# Side-chain substitutions in a minibinder against a bacterial DUF1330 protein

The target is a bacterial protein containing a DUF1330 domain. Its binding site is mostly helical, combining hydrophobic side chains with polar and charged residues, some of which lie in loops.

Target sequence: MDVVNHLYPTQSRITALLADDSADRVVMLNLLKFRDKAEYPDGRASDLSGREAYNLYGTAMKAIVENNGGRVVFGGDIASTVIGEVGQLWDTCVLVEYPSAAAFATLVVSPEVLEAGVHRAAGLEGQLLLRVAQRDAILS

Starting minibinder, 83 residues: SEQAAAERRFIAPAAKIAKEHENQVDSASLTLLRSMLDASKMFLDIAKNLYSGSKENKKGFKKLIKQLKKLIKMLKKRIKKLQ

Structure prediction before any mutation:
């Protein structure tokens, strides 16, 4: 079983999200792998670690998400594998809730998020991003 | 007609996003401009594919395609000036 991290969604996946008509809130599960050192795509010099650069994006993105009807549900570092095996463990898990799939897709291509995204590109080696359907039955 | 409604659900936010990008072309950093160009090219490809298969929204897609082509031209010109 192979796991392949990427930095960006495929064109077909972003198209499907933009055209999605569900009003249900969605949770995006982020499994993040950071670079050792930040590598800015514009060539700027940086002494930041990958994690530190990503955290600049994370701080900006949290505010942007909250201003657009979403929230960060959970953030935490992945300490170990308890069950299963992966070739390379991710560093951090973040769960982010959005008003809808279309709201998520619209937000992540907005100029505001793209601007903050320079720090994401600098810090992130790769990730999985999984769409999770939120269910009330888990709470009962 | 559900397909036509889904097509309109893409057209509206794509046009709004393109307008937001256009409004920032003159103030954006080179890095942001390159990101906006990549996003605009993606939307143009999507719009062209959906246009070819659309029965009820061809005019809407044609307008969006024209808007995106104009934006891409503006972005390329600005990037060339700054690099």
């Amino acid at each position: 079983m192979d796991v392949v991290n990427h930095l960006y969604p495929t064109q077909s996946r972003i198209t499907a999200l933009l055209a999605d008509d569900s009003a249900d809130r969605v949770v995006m599960l982020n499994l993040l792998k950071f670079r050792d050192k930040a590598e800015y795509p514009d060539g700027r010099a940086s002494d930041l670690s990958g994690r530190e650069a990503y955290n600049l994006y994370g701080t900006a993105m949290k505010a942007i998400v909250e201003n657009n009807g979403g929230r960060v549900v959970f953030g935490g570092d992945i300490a170990s594998t308890v069950i299963g095996e992966v070739g390379q463990l991710w560093d951090t898990c973040v769960l982010v809730e959005y008003p809808s799939a279309a709201a998520f897709a619209t937000l992540v291509v907005s100029p505001e998020v793209l601007e903050a995204g320079v720090h994401r590109a600098a810090g992130l080696e790769g990730q999985l991003l999984l769409r999770v359907a939120q269910r009330d039955a888990i709470l009962s | 007609s559900e397909q036509a409604a889904a097509e309109r659900r893409f057209i509206a936010p794509a046009a709004k996003i393109a307008k937001e990008h256009e409004n920032q072309v003159d103030s954006a950093s080179l890095t942001l401009l390159r990101s906006m160009l990549d996003a605009s090219k993606m939307f143009l490809d999507i719009a062209k594919n959906l246009y070819s298969g659309s029965k009820e929204n061809k005019k809407g897609f044609k307008k969006l395609i024209k808007q995106l082509k104009k934006l891409i031209k503006m972005l390329k010109k600005r990037i060339k000036k700054l690099q």

The site includes target residues from Gln11 to Asp21 and from Ala102 to Val118, along with the loop around Asp42. The binder faces it with helices 1 and 2. All structures and binding outcomes described here are computational predictions rather than measurements. Each trial makes one edit to the binder and is compared with the parent sequence, meaning the best design up to that point.

## 1. Methionine 42 to histidine

Should the binder carry methionine 42 to histidine, its predicted affinity falls sharply. Met42, on helix 2, rests against target Gln11 and Ile14, whereas the histidine variant cannot be placed reliably on the target. A polar, rigid ring may be a poor substitute for a flexible hydrophobic chain here.

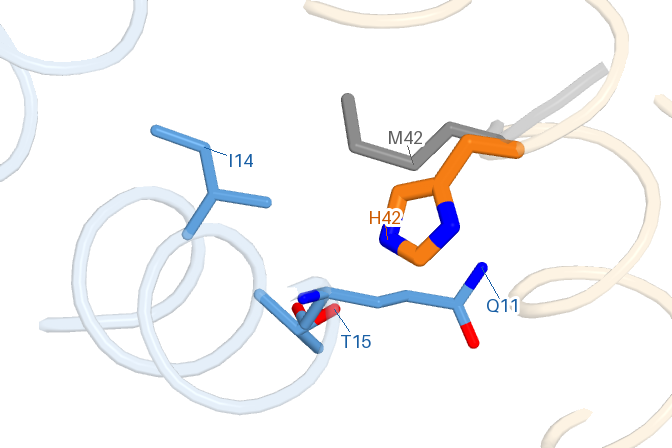
Methionine 42 to histidine, superimposed on the parent pose near target Gln11, Ile14 and Thr15, with the old side chain gray, the new one orange and target residues blue. These views use one predicted model apiece and draw its polar contacts as dashes; the text goes by what most predictions agree on, which may be fewer bonds.

## 2. Phenylalanine 10 to leucine

Set against the parent sequence, the phenylalanine 10 to leucine variant shows far superior predicted binding. On helix 1, Phe10 contacts target Leu18; Leu10 keeps that contact and adds target Thr15. Binder Thr31 also settles against target Asp42. Broader coverage of the target helix plausibly contributes to the gain, and the edit is carried forward.

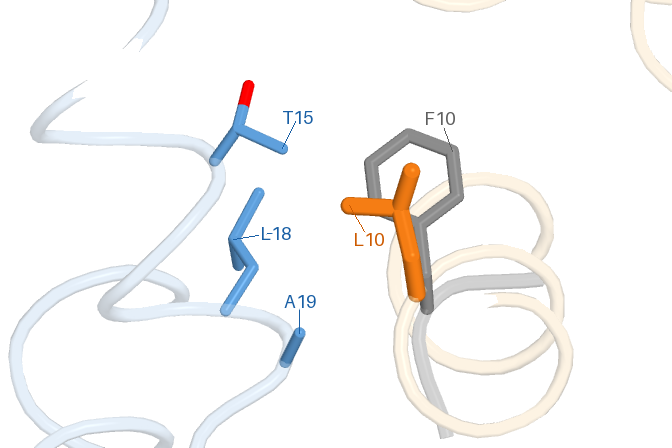
Phenylalanine 10 to leucine, with target Thr15, Leu18 and Ala19.

## 3. Phenylalanine 43 to tyrosine

The prediction for phenylalanine 43 to tyrosine is strongly affinity-reducing. Phe43, on helix 2, lies against target Leu18 and Val109. The variant adopts a different pose, in which Tyr43 meets target Leu114 instead. The original hydrophobic setting probably cannot accommodate the added hydroxyl, which is costly to bury without a hydrogen-bond partner.

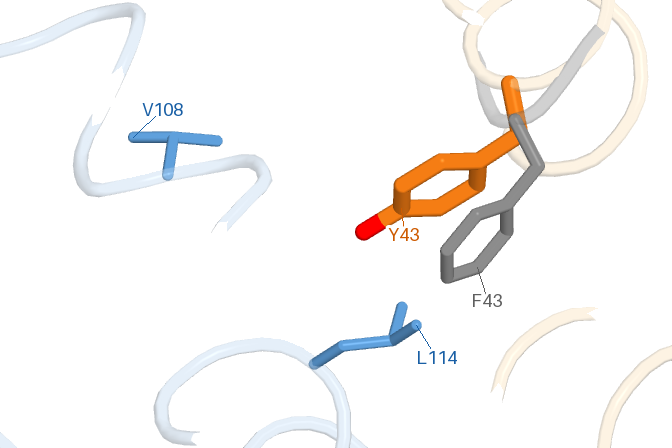
Phenylalanine 43 to tyrosine, with the parent binder superimposed on the variant's pose near target Val108 and Leu114.

## 4. Alanine 39 to valine

With alanine 39 to valine, predicted binding goes up. Ala39, on helix 2, only grazes target Leu114, while Val39 packs against both Val109 and Leu114 of the target. The larger side chain appears to fill space beside these hydrophobic residues, and the edit is kept.

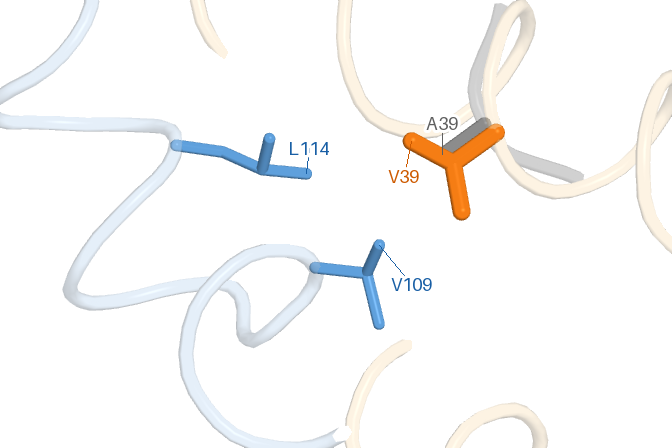
Alanine 39 to valine, with target Val109 and Leu114.

## 5. Proline 13 to asparagine

Proline 13 to asparagine is predicted to be an improvement. Pro13 makes marginal contact with target Leu18 and Thr106; Asn13 hydrogen-bonds to the Leu18 backbone and rests on Thr106. Meanwhile, binder Arg9 loses its salt bridge to target Asp21, and binder Phe43 loses contact with target Val109. The gain could reflect either the new contacts or the removal from helix 1 of proline, which cannot donate a backbone hydrogen bond. The edit joins the parent sequence.

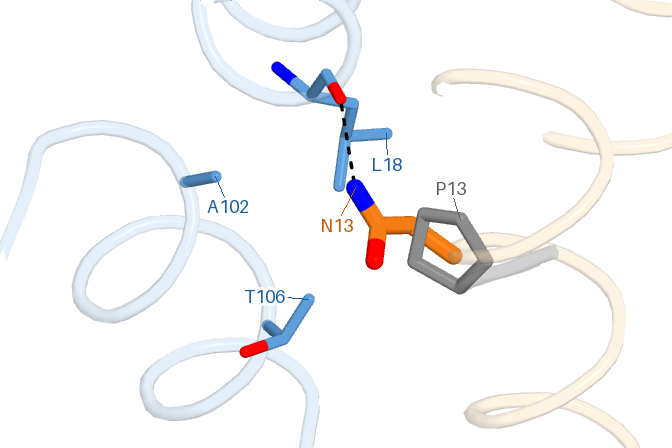
Proline 13 to asparagine, with target Leu18, Ala102 and Thr106.

## 6. Leucine 32 to histidine

If the binder carries leucine 32 to histidine, its affinity is expected to drop steeply. Leu32, on helix 2, contacts target Pro111, Leu114 and Glu115. His32 retains these partners and adds a hydrogen bond to the Pro111 backbone, although binder Thr31 no longer packs against target Asp42. The contacts alone do not explain so large a loss; stripping water from a polar ring may cost more than the new bond returns.

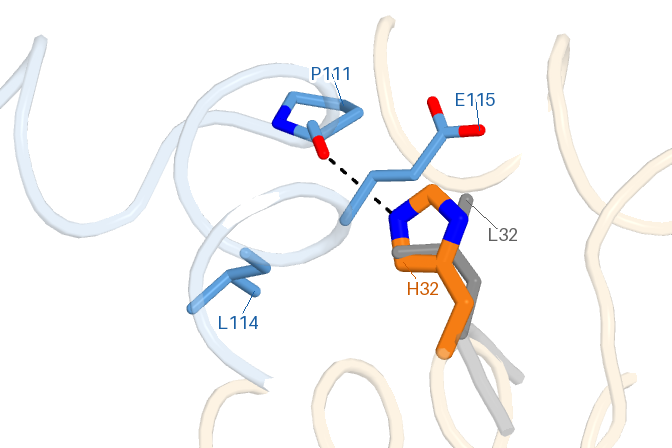
Leucine 32 to histidine, with target Pro111, Leu114 and Glu115.

## 7. Glutamate 20 to valine

Compared with the parent sequence, the glutamate 20 to valine variant is about equal in modelled binding. Either side chain reaches from helix 1 to target Pro111, suggesting that this contact needs no charge. Binder Asn13 loses its contact with target Thr106, and the edit is not adopted.

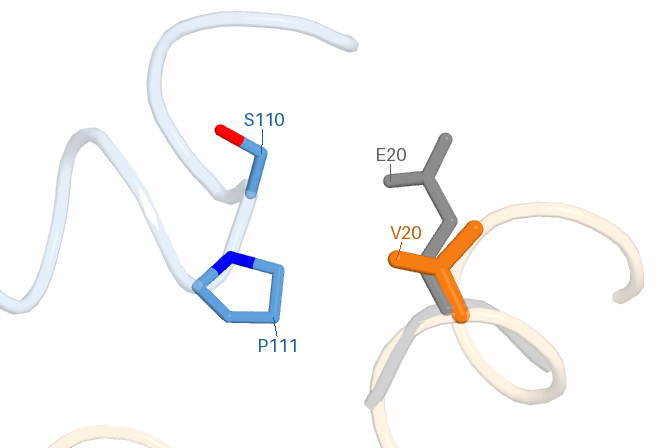
Glutamate 20 to valine, with target Ser110 and Pro111.

## 8. Methionine 36 to isoleucine

Methionine 36 to isoleucine is computed to be affinity-neutral. Both residues only brush target Leu114 from helix 2, so the position probably contributes little. Binder Arg9 regains its salt bridge to target Asp21, while binder Asn13 and Thr31 lose packing against target Thr106 and Asp42, respectively. Met36 stays.

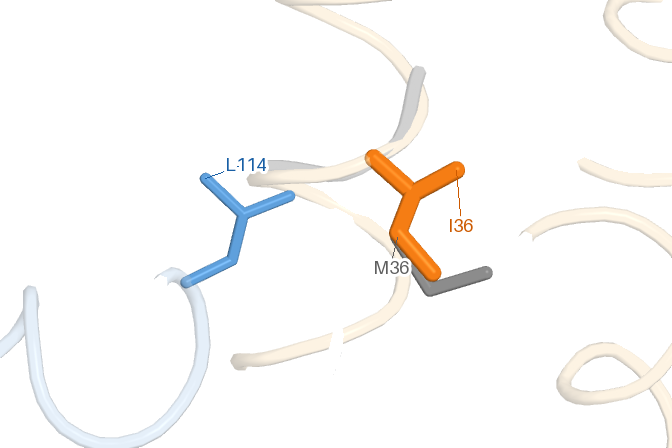
Methionine 36 to isoleucine, with target Leu114.

## 9. Aspartate 45 to alanine

With aspartate 45 to alanine, modelled binding goes down. This helix 2 position scarcely reaches target Gln11 in either design, and binder Met36 gains a contact with target Pro111. Neither observation accounts for the decline, though the carboxylate might contribute through longer-range electrostatics.

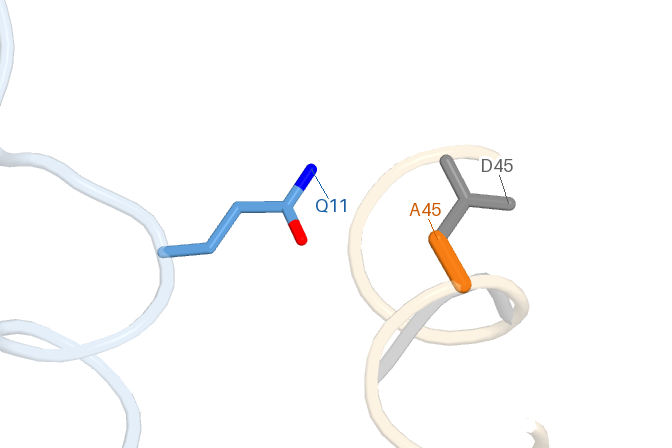
Aspartate 45 to alanine, with target Gln11.

## 10. Glutamate 20 to glutamine

Glutamate 20 to glutamine is predicted to make little difference. The amide preserves the contact with target Pro111, while binder Asn13 loses that with target Thr106. Because glutamine is similar in shape but neutral, the charge again seems dispensable. The parent sequence is unchanged.

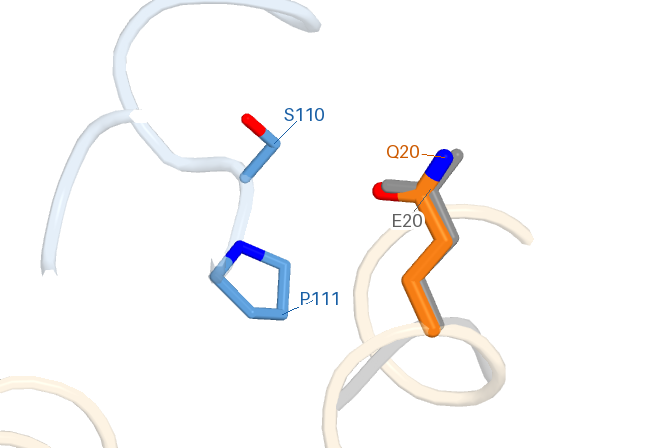
Glutamate 20 to glutamine, with target Ser110 and Pro111.

## 11. Leucine 10 to tryptophan

The binder with leucine 10 to tryptophan roughly matches the parent sequence in predicted affinity. Trp10 contacts target Thr15 and Leu18, as leucine does. Binder Ile17 gains target Leu18, and binder Asn13 loses target Thr106. Since this large ring is tolerated, the shortcoming of phenylalanine is more plausibly its missing Thr15 contact than its bulk. Leu10 is retained.

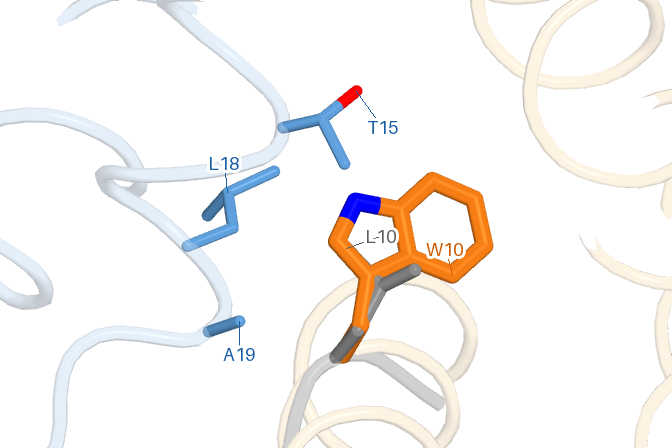
Leucine 10 to tryptophan, with target Thr15, Leu18 and Ala19.

## 12. Glutamate 20 to leucine

Should the binder carry glutamate 20 to leucine, its computed affinity holds steady. Leu20 sits against target Pro111 as glutamate does, and binder Asn13 again parts from target Thr106. Extra hydrophobic surface apparently earns nothing here, and Glu20 remains.

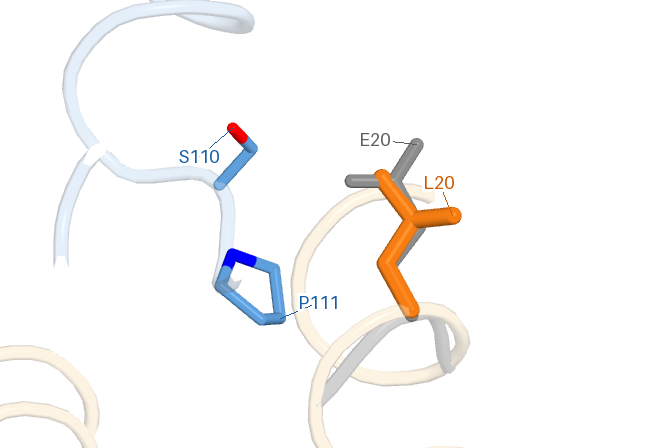
Glutamate 20 to leucine, with target Ser110 and Pro111.

## 13. Leucine 32 to isoleucine

Set against the parent sequence, the leucine 32 to isoleucine variant shows inferior predicted binding. Ile32 keeps target Glu115 but loses Pro111 and Leu114. Binder Thr31 gives up its hydrogen bond to target Asp42 and its contact with target Val118, and binder Ser35 leaves target Leu114, although binder Leu10 gains target Ala19. Isoleucine branches closer to the backbone than leucine, which may disturb the fit of this stretch of helix 2.

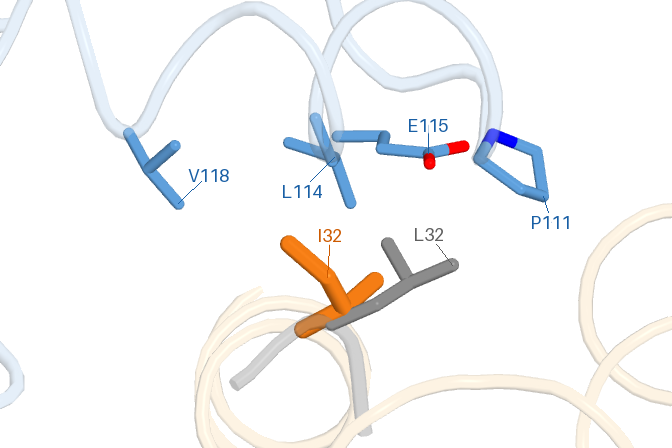
Leucine 32 to isoleucine, with target Pro111, Leu114, Glu115 and Val118.

## 14. Histidine 21 to glutamate

Histidine 21 to glutamate is computed to be strongly affinity-reducing. His21, on helix 1, hydrogen-bonds to the backbone of target Val109 and lies against target Pro111. Glu21 loses the bond and hardly reaches Pro111. Binder Leu10 and Val39 also separate from target Leu18 and Val109, respectively. A likely reason is that histidine can donate a hydrogen bond to a backbone carbonyl, whereas a carboxylate cannot.

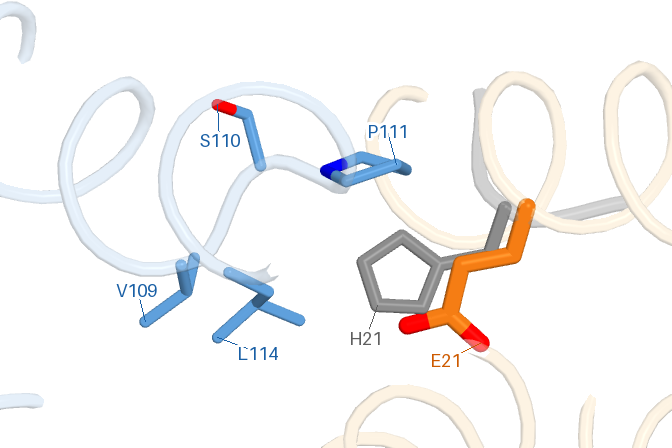
Histidine 21 to glutamate, with target Val109, Ser110, Pro111 and Leu114.

## 15. Leucine 10 to glutamate

With leucine 10 to glutamate, predicted binding goes down sharply. Leu10 covers target Thr15 and Leu18, but the variant yields no dependable bound arrangement from which to read contacts. Placing a charge against this largely nonpolar surface is probably unfavorable.

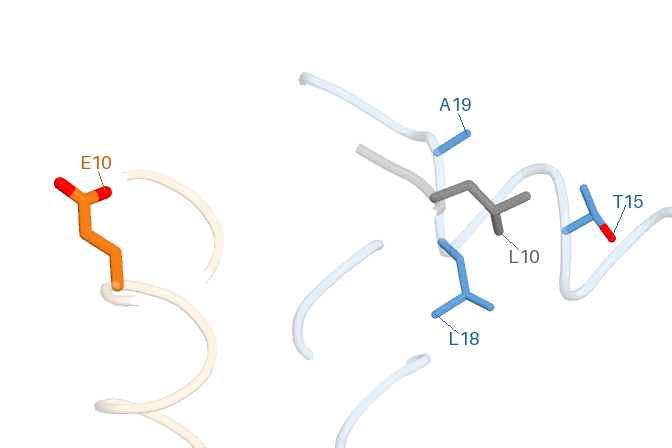
Leucine 10 to glutamate, superimposed on the parent pose near target Thr15, Leu18 and Ala19.

## 16. Arginine 9 to isoleucine

Arginine 9 to isoleucine is expected to leave binding much the same. On helix 1, Ile9 preserves packing against target Ala19 and Asp21 but lacks arginine's hydrogen bond to the Ala19 backbone. Binder Leu10 gains target Ala19, while binder Glu20 loses target Pro111. The hydrogen bond seems either minor or offset by the new packing. Arg9 stays.

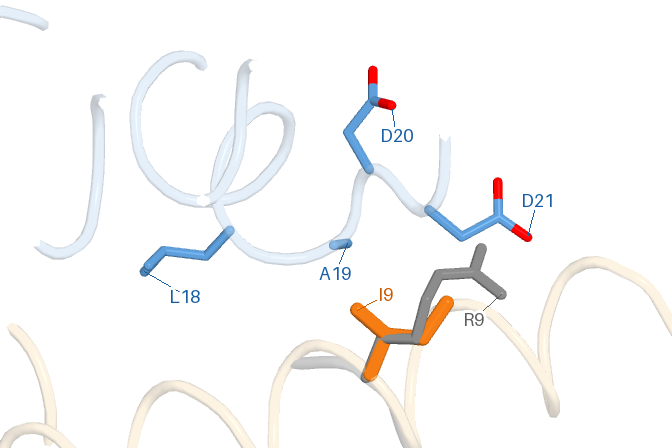
Arginine 9 to isoleucine, with target Leu18, Ala19, Asp20 and Asp21.

## 17. Phenylalanine 43 to tryptophan

The binder with phenylalanine 43 to tryptophan is predicted to underperform the parent sequence. Both rings contact target Leu18, which binder Asn13 and Ile17 now also pack against. Binder Arg9 recovers its salt bridge to target Asp21, and Asn13 loses target Thr106. These changes offer no clear explanation, but together with the tyrosine result, the outcome suggests a space poorly suited to rings larger or more polar than phenylalanine's.

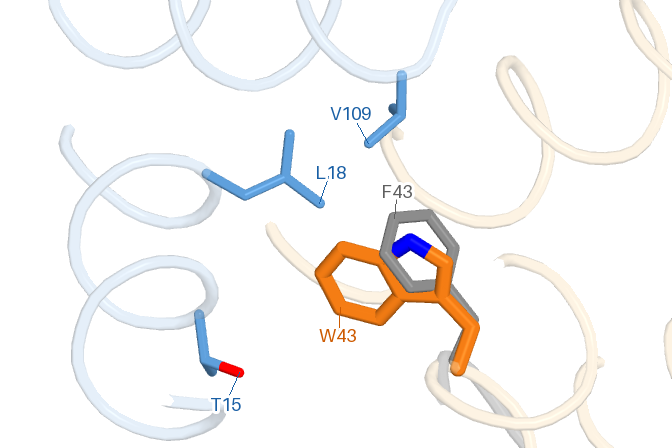
Phenylalanine 43 to tryptophan, with target Thr15, Leu18 and Val109.

## 18. Asparagine 13 to valine

If the binder carries asparagine 13 to valine, its predicted affinity holds steady. Val13 lacks the hydrogen bond to target Leu18 and, like proline, only skims target Leu18 and Thr106. The gain in trial 5 therefore probably owes more to removing proline from the helix than to asparagine's contacts. Asn13 is retained.

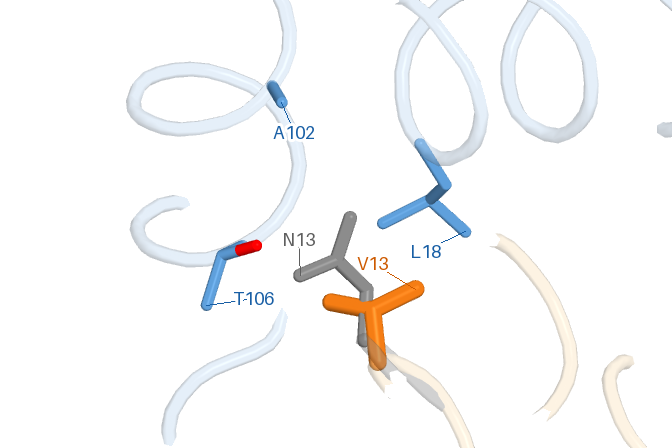
Asparagine 13 to valine, with target Leu18, Ala102 and Thr106.

## Final design and interface preferences

The best design combines phenylalanine 10 to leucine, proline 13 to asparagine and alanine 39 to valine. It is predicted to bind far better than the starting design, and its interface is modelled with confidence.

Final sequence: SEQAAAERRLIANAAKIAKEHENQVDSASLTLLRSMLDVSKMFLDIAKNLYSGSKENKKGFKKLIKQLKKLIKMLKKRIKKLQ

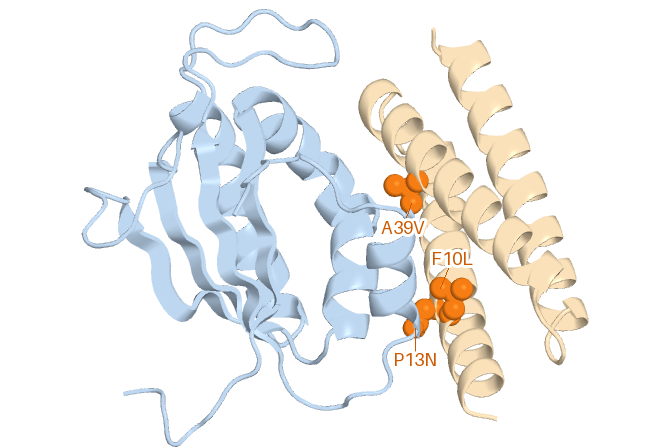
The final complex, with the target pale blue, the binder pale orange and the side chains that differ from the start as orange spheres.

The predictions favor a well-fitted hydrophobic face on the binder. Leucine or tryptophan at position 10 covers target Thr15 and Leu18, with binder Phe43 also on Leu18 and binder Met42 against target Gln11 and Ile14. Binder Val39 meets target Val109 and Leu114, and binder Leu32 spans target Pro111, Leu114 and Glu115. Among polar binder residues, the predictions favor keeping His21, which bonds to the target backbone, and Asp45, whose role is unexplained. Binder Ile17, Gln24, Thr31, Ser35 and Ile46 also make contacts but are untested, while positions 9, 20 and 36 tolerate the substitutions tried, and position 13 accepts asparagine or valine.

The predictions weigh most heavily against glutamate at binder position 10 or 21, histidine at 32 or 42, tyrosine at 43 and phenylalanine at 10. They also disfavor proline at 13, isoleucine at 32, alanine at 39 or 45, and tryptophan at 43.